Side-chain changes in a nanobody modelled against a bacterial tautomerase-like protein

The target was a bacterial 4-oxalocrotonate tautomerase-like domain-containing protein: MPMIDVYATAGTFTDPHGLARSLADAVMAVEQVPDIAMFRKNTAAFVHELPSGAISNVDGDRDYVRVQVLTNAGALDRGKQIEVVRQLTDLIAEAGVPAERVWVLLTEAPEGGWGLEGHAHTNAELVAAARAELSAHRADAGR

The starting binder was a 112-residue nanobody: EVQLVESGGGLVQAGGSLRLSCVASGITLGNNRLAWYRQPPGNERDWVATIYRDLTFYADSVKGRFTVSRDNAKNTLYLQMNSLEPEDTATYYCWDSRNDIWGQGTLVTVSS

Predicted structure:
């Protein structure tokens, strides 16, 4: 159920919504959670379009894109971290930004710090909710 | 009209192989997150495999025996099933999770 934030100068992407959807899809795929509505609804990306000149590195270069991925604690092992960075860099590159100008940074919420619908969920609570939905989903799909 | 249509199911002896196909019409599968599920007789539908871009993921029960792939030129998702066991007997469904569209299924029966 990661949250993804992309920061880029306005006009960098011709289809920001399509990009946001692709980034969310990629992170959910690498996370390897069940393909159920709870995870699809709560895995999202946000494209933040900045005014021209609002981005600078130390050298004054303007044309960088930063992607920040926030996950539950321990959601991504080392292999998954490598794969998220690769997948998201490739998606931004396909959208027209050279890979050398892309930052992908991974962060974690503390255990129990995942707020959905006013409740701070633990990983165990999220797993239990996912199992319950997965059982109901299988019954509906068998229709 | 948007459809996913599975084919390639049938009766096969244990240890045999089958290749399932899922042809899409009305949408382009492209790099979408696509999955195979199966429903054994009298049981719930279980996840089998997922493909997203160049990534593939498998349920533990099929890992090393099954391979998911796609051919974008044919707008088709595949499931290669090797070393089939009687426990693999099920109706197999393809799913485009991005668009929430299911196929109608193809029956695989693995006999001893």
């Amino acid at each position: 159920m990661p949250m993804i934030d992309v920061y880029a100068t306005a006009g960098t992407f011709t289809d920001p919504h399509g990009l946001a959807r692709s980034l969310a899809d990629a992170v959910m795929a690498v996370e390897q959670v069940p393909d159920i509505a709870m995870f699809r609804k709560n895995t999202a990306a946000f494209v933040h379009e900045l005014p021209s000149g609002a981005i600078s590195n130390v050298d004054g270069d303007r044309d960088y894109v930063r992607v920040q991925v926030l996950t539950n604690a321990g959601a991504l092992d080392r292999g998954k971290q490598i794969e998220v960075v690769r997948q998201l860099t490739d998606l931004i590159a396909e959208a027209g930004v050279p890979a050398e100008r892309v930052w992908v940074l991974l962060t974690e919420a503390p255990e129990g710090g995942w707020g959905l619908e006013g409740h701070a969920h633990t990983n165990a609570e999220l797993v239990a909710a996912a199992r319950a939905e997965l059982s109901a989903h299988r019954a509906d799909a068998g229709r | 009209e948007v459809q996913l249509v599975e084919s390639g199911g049938g009766l096969v002896q244990a240890g045999g192989s089958l290749r399932l196909s899922c042809v899409a019409s009305g949408i382009t599968l492209g790099n979408n997150r696509l999955a195979w599920y199966r429903q054994p007789p009298g049981n719930e539908r279980d996840w089998v495999a997922t493909i997203y871009r160049d990534l593939t993921f498998y349920a533990d029960s099929v890992k090393g025996r099954f391979t998911v792939s796609r051919d974008n030129a044919k707008n088709t998702l595949y499931l290669q099933m090797n070393s089939l066991e009687p426990e693999d007997t099920a109706t197999y469904y393809c799913w485009d999770s991005r668009n929430d569209i299911w196929g109608q299924g193809t029956l695989v029966t693995v006999s001893s």

The site lay mainly on helical target residues from Arg21 to Val30 and Glu83 to Glu94, together with Arg40, Arg138 and the loop residues Gln32 and Asp35. All structures and outcomes were computational predictions, untested by experiment. Each step mutated the parent, the best design so far, beginning with a nanobody that could not be confidently placed on the target. Nanobody numbering is sequential.

Step 1. Introducing Y52R/R53S into CDR2 was predicted to weaken binding. Neither parent nor variant had a reliable pose, so no contacts could explain the difference.

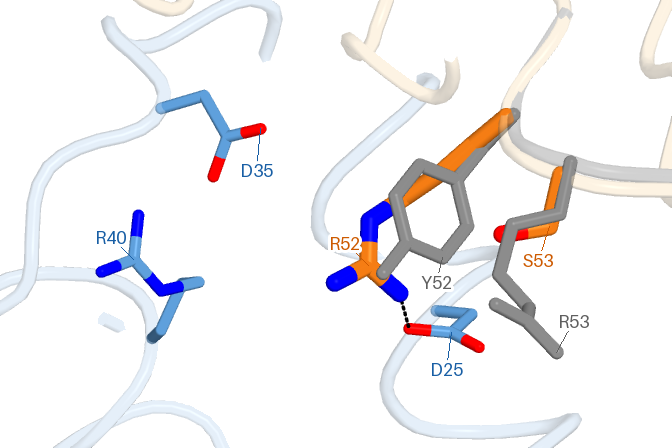
Y52R/R53S near target Asp25, Asp35 and Arg40, with the old binder laid onto the new pose, old side chains gray, new ones orange and target residues blue. Throughout, dashed lines are the polar contacts of just the one model drawn; the text counts only contacts that most of the models share.

Step 2. Y52F/F57I, also in CDR2, was a large predicted improvement and became the parent. A defined pose emerged, with binder Phe52 against target Asp25, Ala26 and Ala29, and binder Ile57 against target Ala29 and Gln32. The small alanines plausibly offered a surface suited to a ring without a hydroxyl, although neither mutation was tested alone.

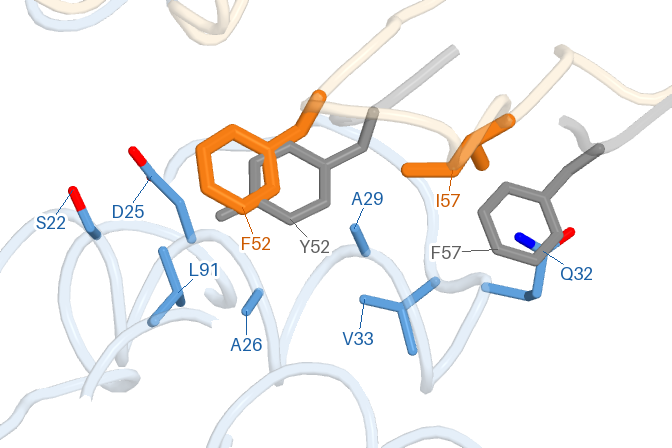
Y52F/F57I with target Asp25, Ala26, Ala29 and Gln32.

Step 3. For binding to the target, I57L/S97H was predicted to be harmful. Binder Leu57 kept target Gln32 but lost Ala29. In CDR3, His97 exchanged a backbone hydrogen bond to target Arg21 for hydrogen bonds to Asp25 and Asp35 and packing on Arg40. The pose shifted, and the new contacts apparently did not repay those lost.

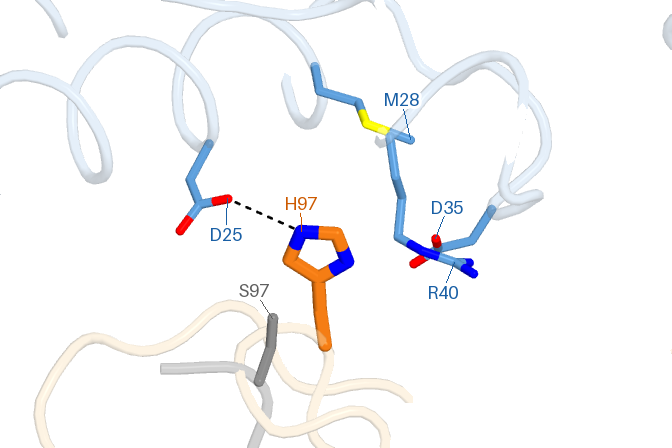
S97H with target Asp25, Asp35 and Arg40.

Step 4. The model estimated that R53K/L55K greatly diminished binding, leaving no dependable pose. Binder Arg53 had hydrogen-bonded to target Gln87, packed on Leu91 and formed a salt bridge with Glu94, while binder Leu55 had covered target Ala29, Val30, Glu83 and Gln87. Lysine probably lacked arginine's hydrogen-bonding range at 53, or brought unwelcome charge at 55.

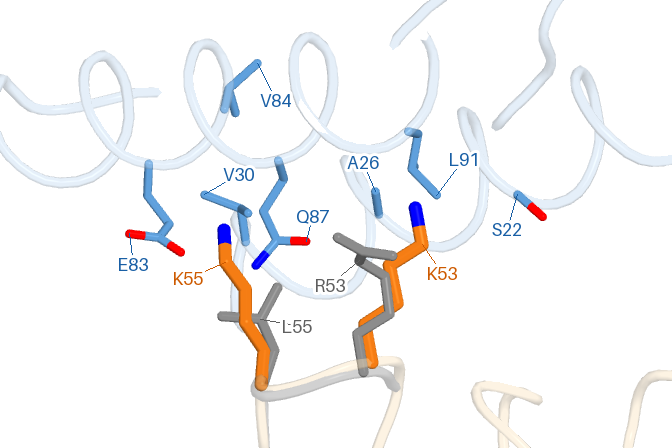
R53K/L55K laid onto the earlier pose, with target Val30, Glu83, Gln87 and Leu91.

Step 5. The F52S/I57Q variant was expected to be less able to bind. Binder Ser52 only grazed target Asp25 and Ala29, where phenylalanine had packed. Binder Gln57 lost target Ala29 but hydrogen-bonded to the backbone of Gln32 and Val33, which seemingly did not compensate for the missing ring.

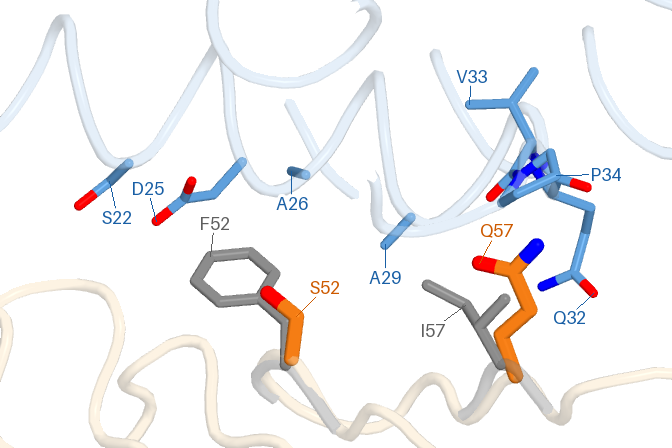
F52S/I57Q with target Asp25, Ala29, Gln32 and Val33.

Step 6. As a result of L55E/R98I, predicted affinity fell sharply, and the pose became uncertain. Glutamate at binder position 55 would have faced target Val30 and the like-charged Glu83, probably a poor setting. The CDR3 mutation also removed binder Arg98, which had packed on target Arg21 and hydrogen-bonded to Ser22.

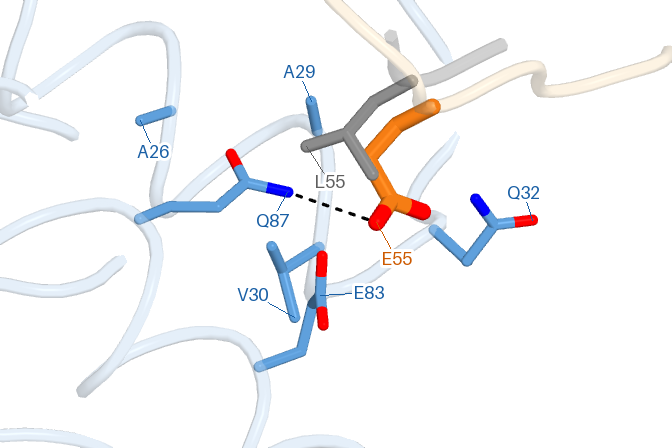
L55E with target Ala29, Val30 and Glu83.

Step 7. When S97F/R98H was introduced, modelled binding weakened greatly. Binder Phe97 packed on target Arg40 and binder His98 hydrogen-bonded to target Asp25, but both positions lost their backbone hydrogen bonds to target Arg21, and the Ser22 bond disappeared. The two rings may have drawn CDR3 away from that part of the helix.

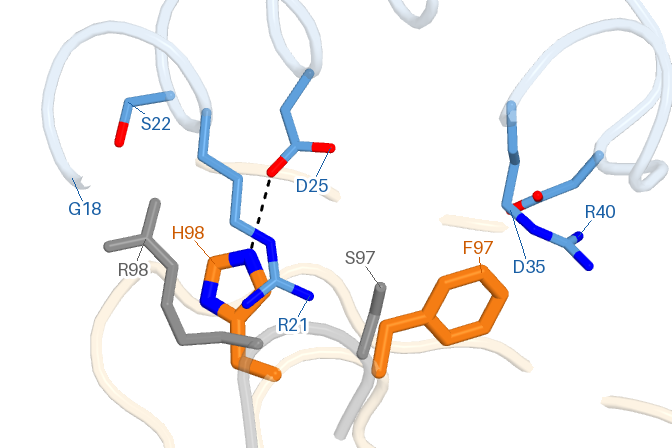
S97F/R98H with target Arg21, Ser22, Asp25 and Arg40.

Step 8. I57T/D100M was a predicted improvement and became the parent. Binder Thr57 retained only target Gln32, while Met100 in CDR3 packed on target Arg40, where aspartate had made no stable contact. The pose shifted, bringing binder Arg33 onto target Met28 and Ala29 and framework Glu44 onto target Arg138, while binder Tyr37 and Trp47 lost their contacts. Methionine may have suited arginine's aliphatic stem, but its contribution was not isolated.

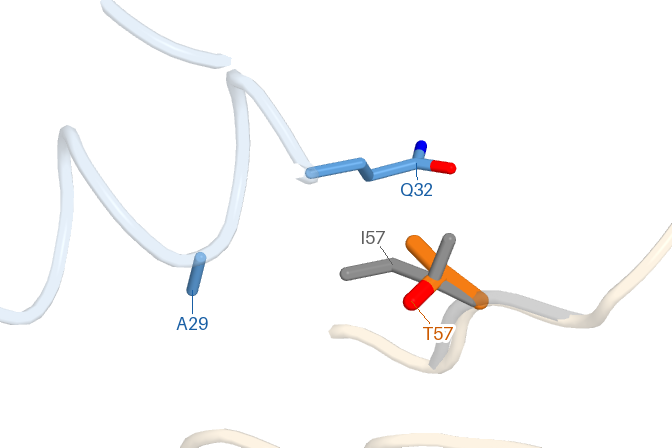
I57T with target Ala29 and Gln32, the old binder laid onto the new pose.

Step 9. For binding, R33P/F52V was computed to be very harmful, and no reliable pose remained. Binder Arg33 in CDR1 had formed salt bridges with target Asp25 and Asp35, which proline could not do. Valine at binder position 52 also offered less surface to the target alanines.

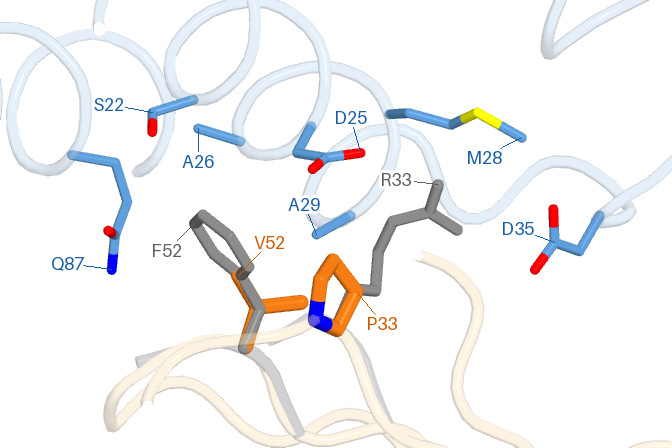
R33P/F52V laid onto the earlier pose, with target Asp25, Ala26, Ala29 and Asp35.

Step 10. By the model's estimate, R33Q/R98W diminished binding greatly, with no settled placement. Both binder arginines had formed salt bridges with target Asp25 in this parent. Their neutral replacements presumably left that acid without a charged partner, a loss that easing repulsion from target Arg21 and Arg40 would not have offset.

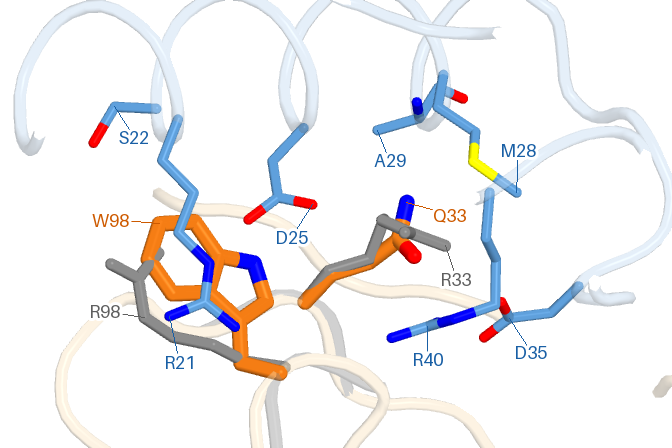
R33Q/R98W laid onto the earlier pose, with target Arg21, Asp25, Asp35 and Arg40.

Step 11. The F52Q/W95N variant was predicted to be far less able to bind and could not be placed confidently. Binder Trp95 in CDR3 had both packed on and hydrogen-bonded to target Asp35. Asparagine was probably too short to do the same, and glutamine at 52 a poorer cover for the target alanines.

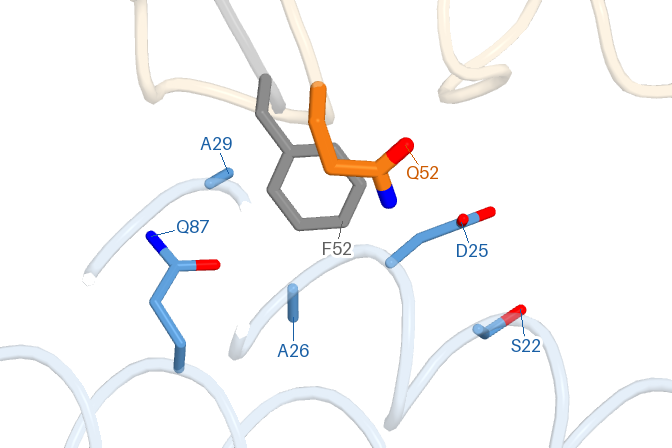
F52Q with target Asp25, Ala26 and Ala29.

Step 12. With R53K/D54L, computed affinity decreased steeply and the pose was unresolved. Binder Asp54 had formed a salt bridge with target Arg86 and a hydrogen bond with Gln87, despite lying near Glu83. Leucine could supply neither, although R53K, shared with step 4, may also have been responsible.

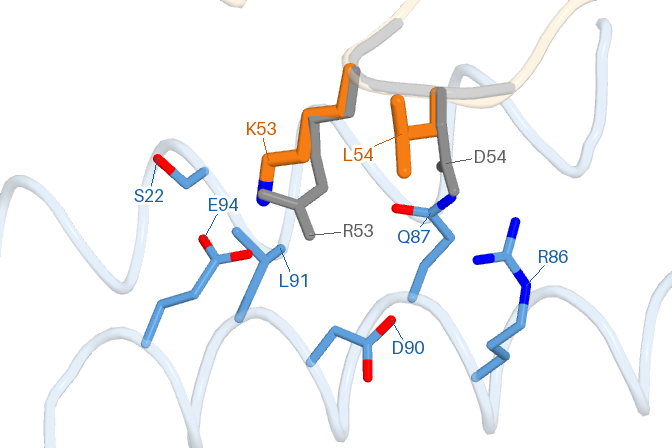
R53K/D54L laid onto the earlier pose, with target Arg86, Gln87 and Glu94.

Step 13. Introducing F52R/T57P was expected to weaken binding severely, and gave no trustworthy pose. Arginine at binder position 52 could in principle pair with target Asp25, but would put charge over Ala26 and Ala29. Proline may have distorted CDR2 where threonine had met target Gln32.

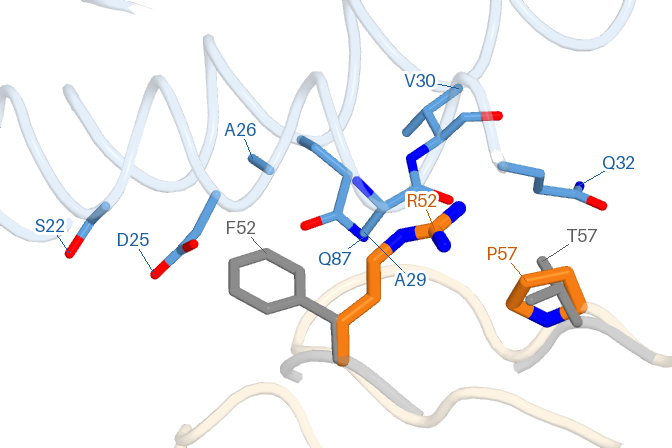
F52R/T57P laid onto the earlier pose, with target Asp25, Ala26, Ala29 and Gln32.

Step 14. L55I/R98I was a predicted regression from the parent. Binder Ile55 kept target Ala29 and Val30 and exchanged Glu83 for Gln87. Binder Ile98 still packed on target Arg21 but lost the backbone hydrogen bond and the Asp25 salt bridge, and the pose shifted. This milder outcome suggested that glutamate had caused much of the loss in step 6, though the parents differed.

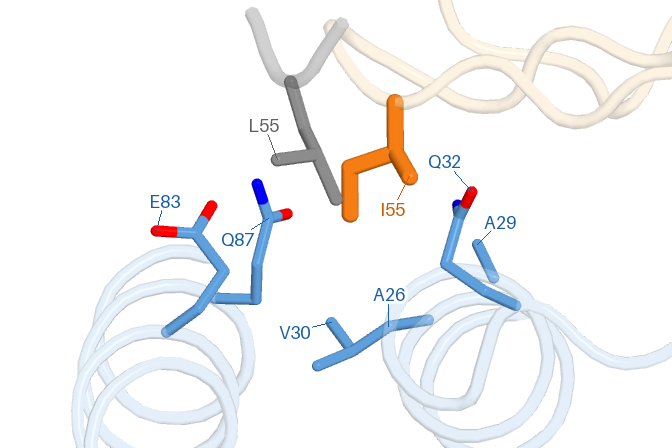
L55I with target Ala29, Val30, Glu83 and Gln87.

Step 15. For modelled binding, F52Y/R53Y was strongly harmful, leaving the placement uncertain. It restored the starting hydroxyl at binder position 52, perhaps awkward beside the target alanines, and removed the charge at 53 that had paired with target Glu94.

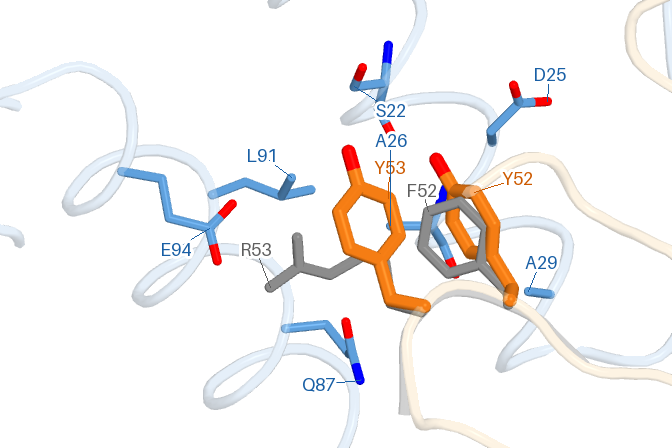
F52Y/R53Y laid onto the earlier pose, with target Ala26, Ala29 and Glu94.

Step 16. The model estimated that R53F/L55R reduced binding greatly, again without a credible pose. Binder Phe53 might have packed on target Leu91 but could not bond to Gln87 or Glu94. Binder Arg55 would have brought charge to target Ala29 and Val30, which the nearby Glu83 apparently did not redeem.

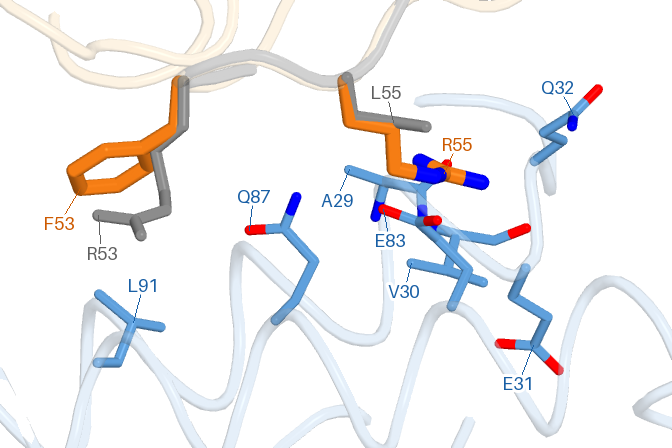
R53F/L55R laid onto the earlier pose, with target Ala29, Val30, Glu83 and Leu91.

Step 17. The F52L/L55F variant was expected to be much less able to bind. Both new side chains met the same target residues as before. Binder Thr57 gained a hydrogen bond to target Gln32, and binder Arg98 lost its salt bridge with target Asp25. These small changes did not readily explain so large a decline.

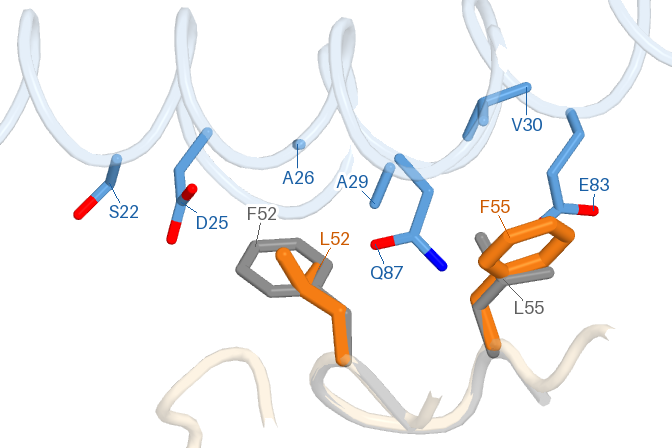
F52L/L55F with target Ala26, Ala29, Val30 and Glu83.

Step 18. As a result of F52M/W95I, predicted affinity dropped markedly. Binder Met52 kept phenylalanine's contacts and added target Ser22, but binder Ile95 lost target Asp35. The pose shifted, breaking the salt bridge between binder Glu44 and target Arg138. Loss of the tryptophan was a plausible cause, though not an isolated one.

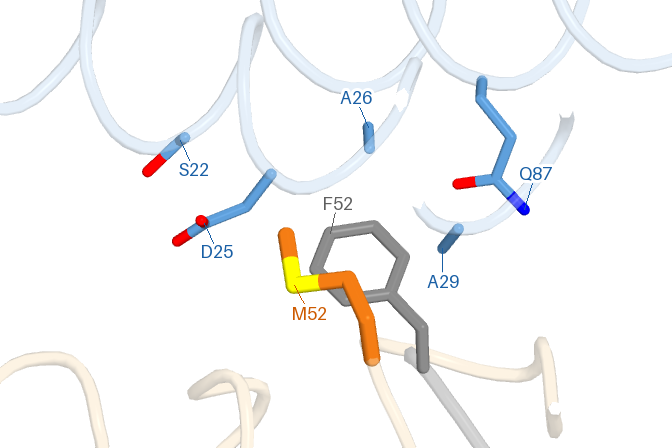
F52M with target Ser22, Asp25, Ala26 and Ala29.

The best design came from step 8 and carried Y52F/F57T/D100M relative to the start. It had a confidently modelled interface and far better predicted binding: EVQLVESGGGLVQAGGSLRLSCVASGITLGNNRLAWYRQPPGNERDWVATIFRDLTTYADSVKGRFTVSRDNAKNTLYLQMNSLEPEDTATYYCWDSRNMIWGQGTLVTVSS

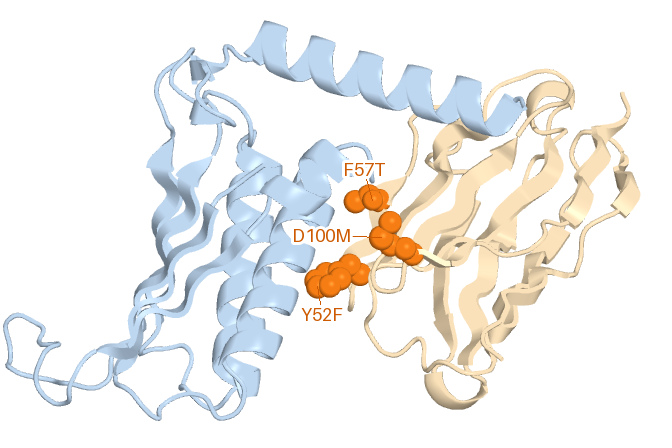
The final complex, with the target pale blue, the binder pale orange and side chains differing from the start as orange spheres.

Overall, the predictions favored a nonpolar centre surrounded by matched charges. Binder Phe52 and Leu55 covered target Ala26, Ala29 and Val30. Binder Arg33 and Arg98 paired with target Asp25, while Arg33, Trp95 and Ser97 engaged target Asp35. On the other helix, binder Arg53 and Asp54 paired with target Glu94 and Arg86 respectively, and both bonded to Gln87. At the edges, the preferred design placed a small threonine at 57 by target Gln32, methionine at 100 on target Arg40 and glutamate at 44 by target Arg138.

The predictions disfavored charge at binder positions 52 and 55, rings at 97, and replacement of Arg33, Arg53, Asp54, Trp95 or Arg98. Even conservative nonpolar exchanges at 52 and 55 brought no modelled benefit. Because mutations always came in pairs, these preferences remained inferences about individual positions.